Mutating a helical minibinder against NEDD8

Target, the ubiquitin-like protein NEDD8: MLIKVKTLTGKEIEIDIEPTDKVDRIKERVEEKEGIPPQQQRLIFSGKQMNDDKTAADYKVQGGSVLHLVLALRGGDSILTPCV

Starting binder, 68 residues: SPLEMMMRIIRMQARFMAEIGRMAGGRSEDLRDLPEETVREVEEIARERGSRRLRELAEEVKRILGLN

In silico complex, binder last:
Amino acid sequence: MLIKVKTLTGKEIEIDIEPTDKVDRIKERVEEKEGIPPQQQRLIFSGKQMNDDKTAADYKVQGGSVLHLVLALRGGDSILTPCV
Amino acid sequence: SPLEMMMRIIRMQARFMAEIGRMAGGRSEDLRDLPEETVREVEEIARERGSRRLRELAEEVKRILGLN
Repeated sequence: MLIKVKTLTGKEIEIDIEPTDKVDRIKERVEEKEGIPPQQQRLIFSGKQMNDDKTAADYKVQGGSVLHLVLALRGGDSILTPCV
Repeated sequence: SPLEMMMRIIRMQARFMAEIGRMAGGRSEDLRDLPEETVREVEEIARERGSRRLRELAEEVKRILGLN
């Protein structure tokens, strides 16, 4: 199923996932497109921050769903590195 | 400048988070701590860098996120 991830710049990226995919897999797909390490990613859907160990189905993500990508300012490397 | 770019990104993220909170209707307990954590992270960076501009930015972020 195709979902959208909306970034802080207003960009929407489209990724293809399955309901059984874990959130950490979703973050890997985002890394492939945006170059942001998964440990710097916070994904939000329906007002909830998504846990890496849960699946898309656990949060009831469907085709056409929009996830919001928020960056951890101190997660992993510095938040400033991806902005160069 | 690297500092101005950092401040721009932090500000944009704060506004983005504020919009996410508005769309959720302000009722998600799972997001309650995220605004406070973000402010704390900016304050920590400001201390590490000794930057008055980043300290002022942390206060701006509080206003954007509704944390007084």

The site is the sheet face of NEDD8, where L8, I44, H68 and V70 form a largely hydrophobic patch, with L71 and L73 beyond it and basic K6, R42 and R74 nearby. The binder's first helix lays M12, Q13, F16 and I20 across the patch. Its second helix adds L31 and L34, pairs E37 and E41 with target R42, and pairs E44 and E48 with target R74. All structures and binding effects here are computed, and none is measured.

The first step applies F16K, E37P and E48K to the starting binder, the initial working design. The set is predicted to diminish binding sharply, and no reliable pose emerges. Binder F16 had covered target T7, L8, H68 and V70, while the glutamates formed salt bridges to the target's arginines. A buried charge, a helix-breaking proline and a charge reversal could each contribute.

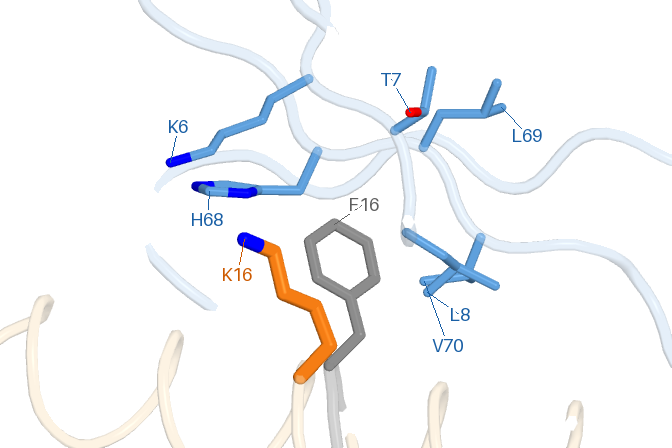
F16K beside target L8, H68 and V70, with the old side chain gray, the new one orange and target residues blue. Throughout, dashed lines are the polar contacts of just the one model drawn; the discussion ignores those that don't recur across predictions.

Next comes R49F, in the second helix, and predicted binding is greatly diminished. The binder can no longer be placed with confidence. R49 had no consistent contact with the target, so the contacts do not explain the loss.

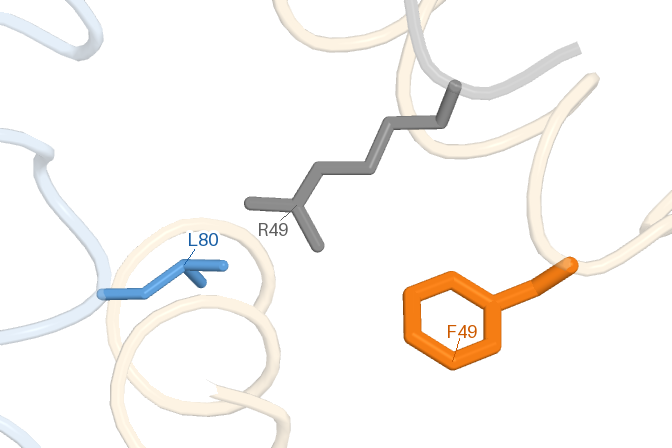
R49F overlaid on the earlier pose, with target L80.

Q13G, in the first helix, is predicted to diminish binding severely, leaving the pose uncertain. The glutamine lay against target V70 and L71 and hydrogen-bonded to the L71 backbone. Glycine has no side chain to do either job and probably loosens the helix too.

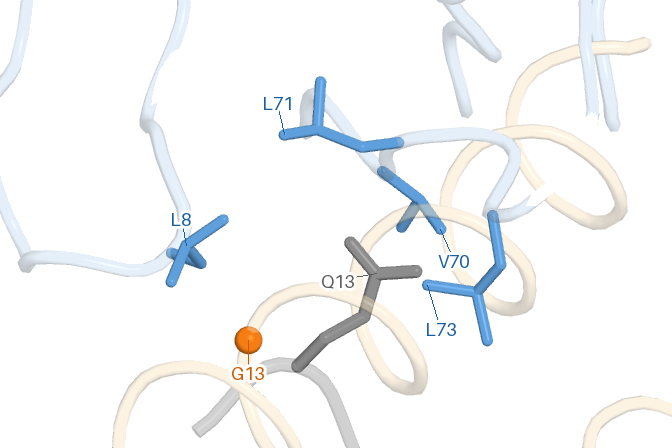
Q13G overlaid on the earlier pose, with target V70 and L71.

With A24L, later in that helix, the prediction is much diminished binding and no dependable pose. The alanine only grazed target G47. There may be too little room for leucine so close to this loop.

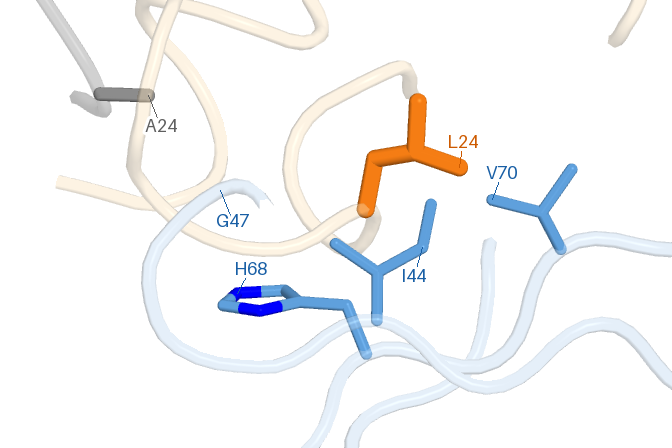
A24L overlaid on the earlier pose, with target I44 and G47.

The mutation L34T is predicted to diminish binding greatly, and the complex is ill defined. The leucine rested against target R42. Threonine is shorter, more polar and less suited to a helix, so it probably cannot maintain that packing.

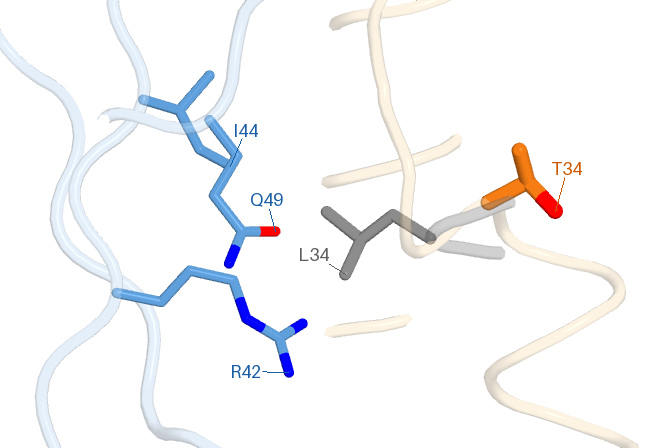
L34T with target R42, I44 and Q49.

M5R, early in the first helix, is predicted to boost binding and enters the working design. A faint contact with target V84 becomes an equally faint one with C83. Elsewhere, binder L34 gains target I44 and V70, while binder D30 leaves target K48. Better coverage of the patch may help, but the arginine's own contacts explain little.

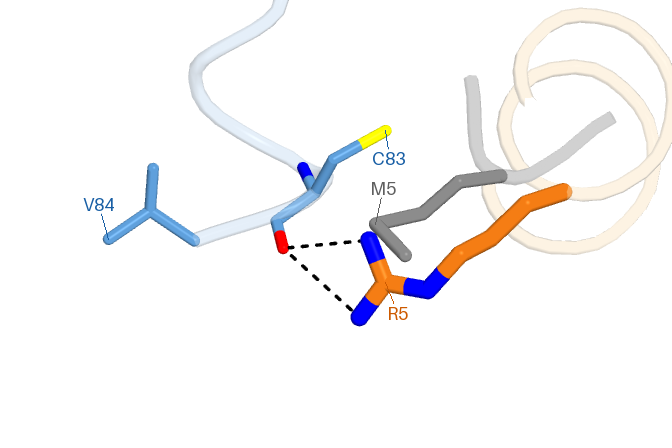
M5R with target C83 and V84.

The next step combines I9Y, I20D and L31M, which are predicted to diminish binding heavily. No trustworthy pose remains. Binder I9 only brushed target L8, but I20 covered target I44 and H68, and L31 met target I44 and G47. Aspartate on the hydrophobic patch is a plausible cause, though it is not tested alone.

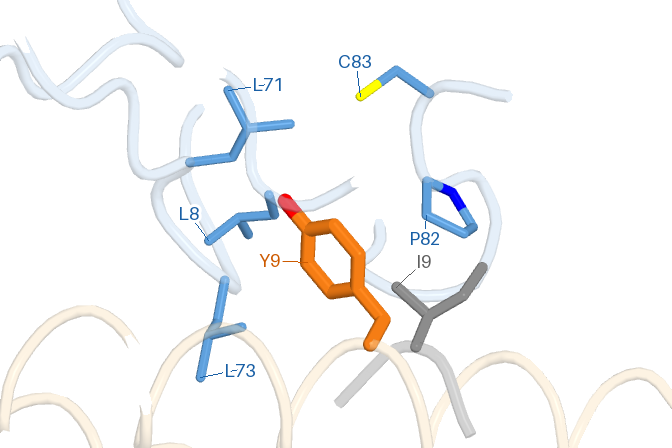
I9Y with target L8, L71 and L73.

Together, S1P, M6L and F16Y leave predicted binding about the same and are not kept. Binder Y16 retains the ring's packing and adds hydrogen bonds to target H68 and the K6 backbone. Binder residue 6 loses target L80, and residue 1 makes no lasting contact in either form. Binder D30 regains target K48 as L34 loses target V70, so gains and losses may cancel.

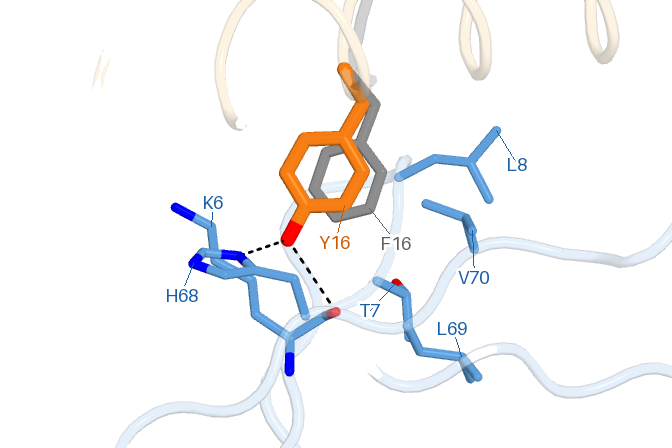
F16Y with target K6, L8, H68 and V70.

For S28W, E41D and R49E, computed binding is greatly diminished and the pose is unreliable. Binder S28 had hydrogen-bonded to the backbone of target G47, while E41 formed a salt bridge with target R42 and lay against L73 and R74. Tryptophan may crowd the loop, and aspartate may reach too short a distance. Binder R49 had no regular partner to lose.

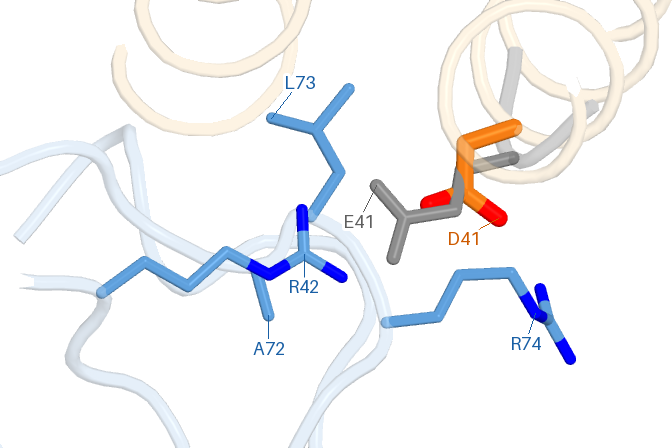
E41D overlaid on the earlier pose, with target R42, L73 and R74.

M6L and F16Y return, now with P35Q. This combination is predicted to boost binding strongly, and all three join the working design. Binder Y16 again hydrogen-bonds to target H68 and the K6 backbone, its hydroxyl suiting the polar rim of the patch. Binder L6 skims target L80, L34 gains target Q49, and both M17 and L34 lose target V70. The only differences from the earlier tyrosine variant are Q35 and the original S1, neither of which steadily touches the target. Removing a proline may steady the second helix, but the contacts do not establish why the outcomes differ.

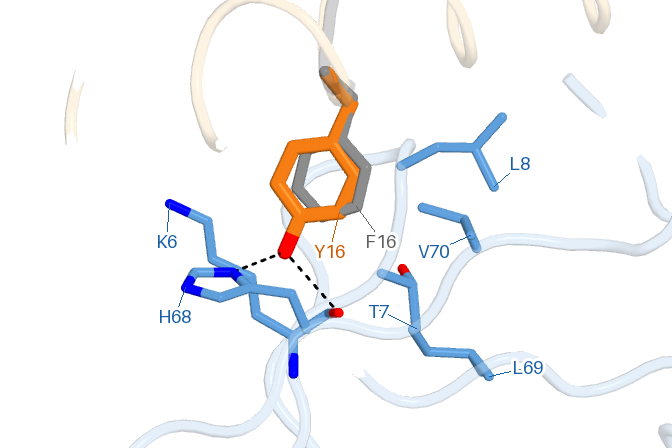
F16Y among target K6, T7, L8 and H68.

M23E, V42I and R47E are predicted to diminish binding. Binder residue 23 trades packing against target H68 for a hydrogen bond, I42 settles against target L73, and residue 47 stays clear of the interface. Binder E19 also gains a salt bridge to target K6. These apparent gains leave the result unexplained, unless losing methionine's nonpolar cover outweighs them.

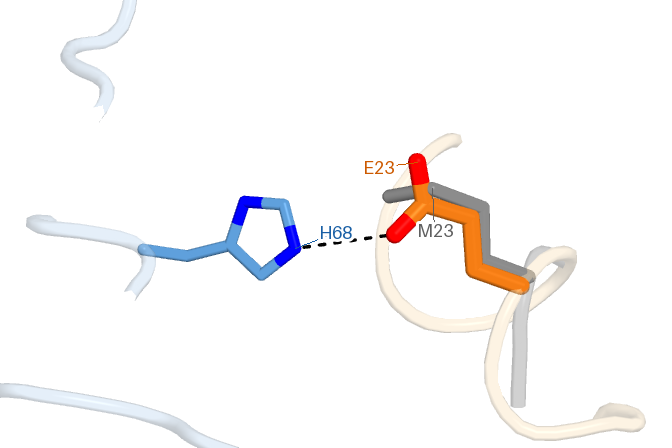
M23E with target H68.

The step with S28H, L31F and E41S diminishes predicted binding. Binder residues 28 and 31 both lose target G47, although F31 still meets target I44. Binder S41 stays against target L73 and R74 but cannot form the salt bridge to R42. Either the lost loop contacts or the lost charge pair could be responsible.

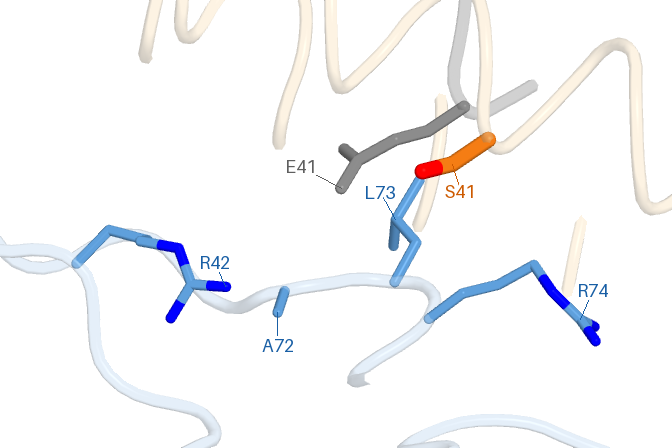
E41S with target R42, L73 and R74.

L34F, E37R and E48L, all in the second helix, are expected to diminish binding sharply. Binder F34 keeps the leucine's contacts and adds target V70. However, binder R37 puts a positive charge beside target R42 where a salt bridge had been, and residue 48 exchanges its bridge to target R74 for packing against I79. The electrostatic cost probably exceeds the value of the added packing.

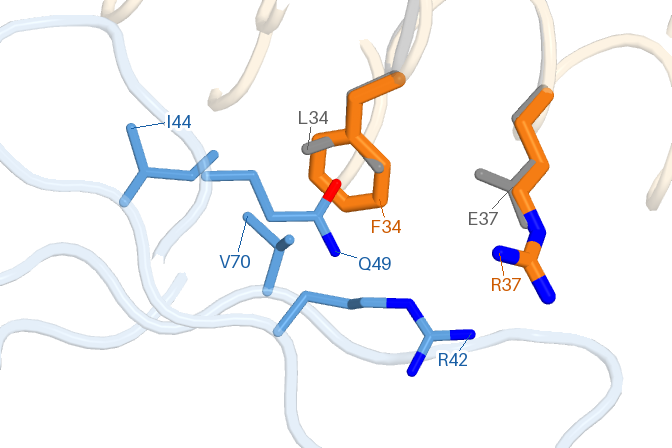
L34F and E37R with target R42, I44, Q49 and V70.

With Q13Y, L31T and L34Q, modelled binding is greatly diminished, and the binder finds no convincing position. Tyrosine is unlikely to reproduce glutamine's hydrogen bond to the target L71 backbone. Both binder leucines had covered target I44, a job for which polar replacements seem poorly suited.

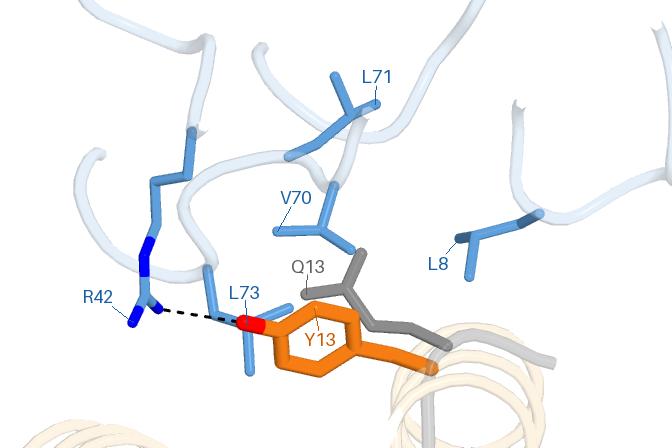
Q13Y with target V70, L71 and L73.

On its own, L34K is predicted to diminish binding by a large margin. The leucine touched target R42, I44 and Q49, whereas lysine keeps only Q49. A new hydrogen bond from binder D30 to the target Q49 backbone does not compensate. As with threonine, lost hydrophobic packing is a likely cause, perhaps compounded by repulsion from target R42.

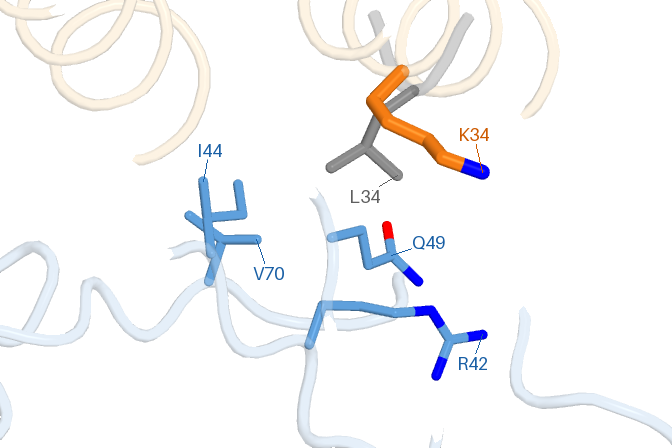
L34K with target R42, I44 and Q49.

I9L leaves predicted binding essentially unchanged, and the working design keeps isoleucine. The side chain's contact moves from target V84 to L71, apparently an even exchange of nonpolar partners.

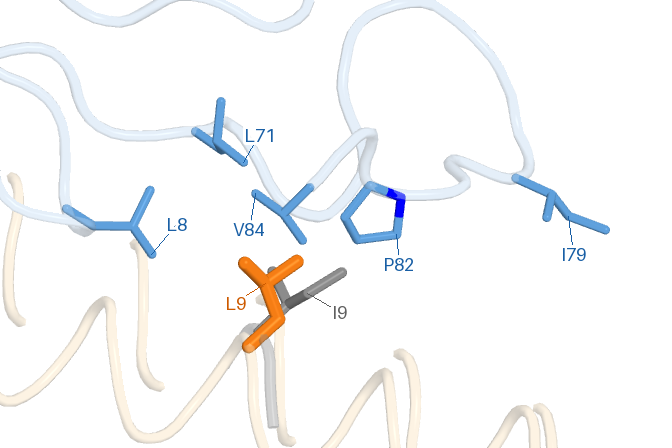
I9L with target L71 and V84.

P2S, T38F and R47E are predicted to boost binding and are carried forward. Binder T38 had only glancing contact with target R42 and L73, whereas F38 rests against L73. Binder D30 also regains target K48, while binder residues 2 and 47 make no lasting contact. The ring's cover of a nonpolar side chain is the most direct explanation, though this step does not isolate it.

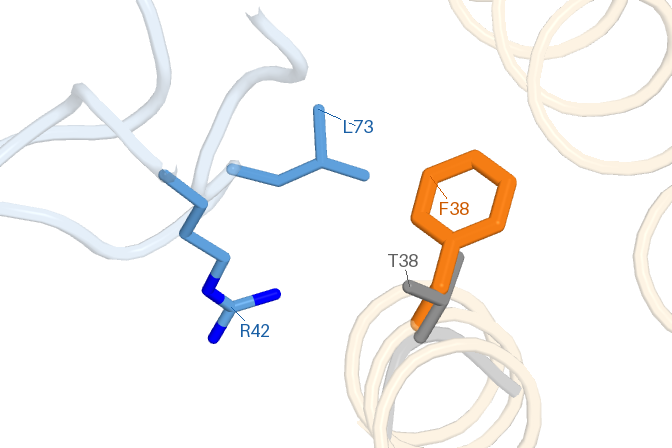
T38F with target R42 and L73.

I9V, F38A and I45V each shorten a side chain, and together they are predicted to diminish binding steeply. Binder A38 no longer reaches target L73, V45 keeps target L73 and R74, and V9 shifts to target P82. Binder E41 and E44 stop packing against target R74, and D30 loses target K48. This fits a role for bulk at position 38, although the valines may share the cost.

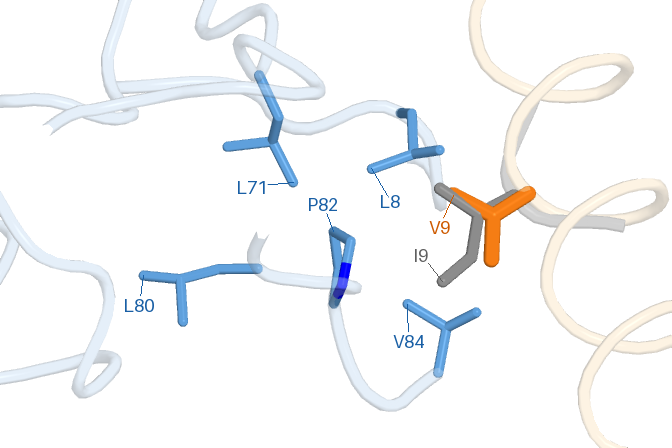
I9V with target L8, L71 and P82.

The best design carries P2S, M5R, M6L, F16Y, P35Q, T38F and R47E. It is predicted to bind far better than the start, with a confidently modelled interface.

Final binder: SSLERLMRIIRMQARYMAEIGRMAGGRSEDLRDLQEEFVREVEEIAEERGSRRLRELAEEVKRILGLN

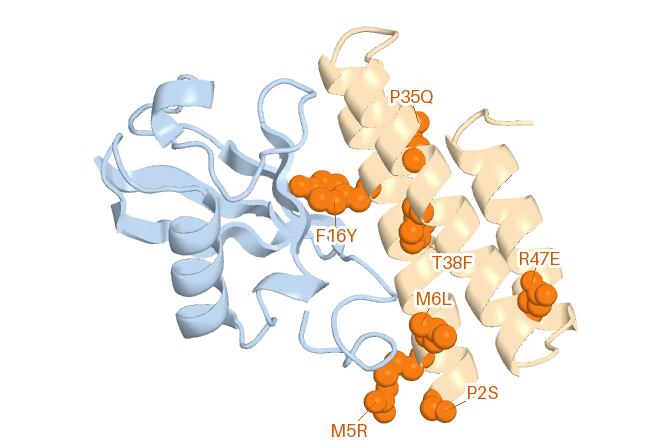
The final complex, with NEDD8 pale blue, the binder pale orange and side chains that differ from the start as orange spheres.

The predictions favor a binder that covers NEDD8's hydrophobic surface and meets its basic rim with acids. On the first helix, that means nonpolar M12, I20 and M23 over target L8, I44 and H68, and Q13 bonding to the target L71 backbone. Binder position 16 suits an aromatic ring, with tyrosine adding hydrogen bonds, though its predicted benefit appears only alongside M6L and P35Q. Binder L34 supplies hydrophobic packing against target R42 and I44, while binder I10, F38 and I45 cover target L73. Glutamates are favored at binder positions 37 and 41 for target R42, and at 44 and 48 for target R74.

Single mutations argue against glycine at binder position 13, leucine at 24, threonine or lysine at 34 and, for unclear reasons, phenylalanine at 49. With less certainty, the combined steps advise against putting charges on the hydrophobic patch, adding proline to the second helix, giving up contact with the target's G47 loop, or removing the glutamates that face its arginines.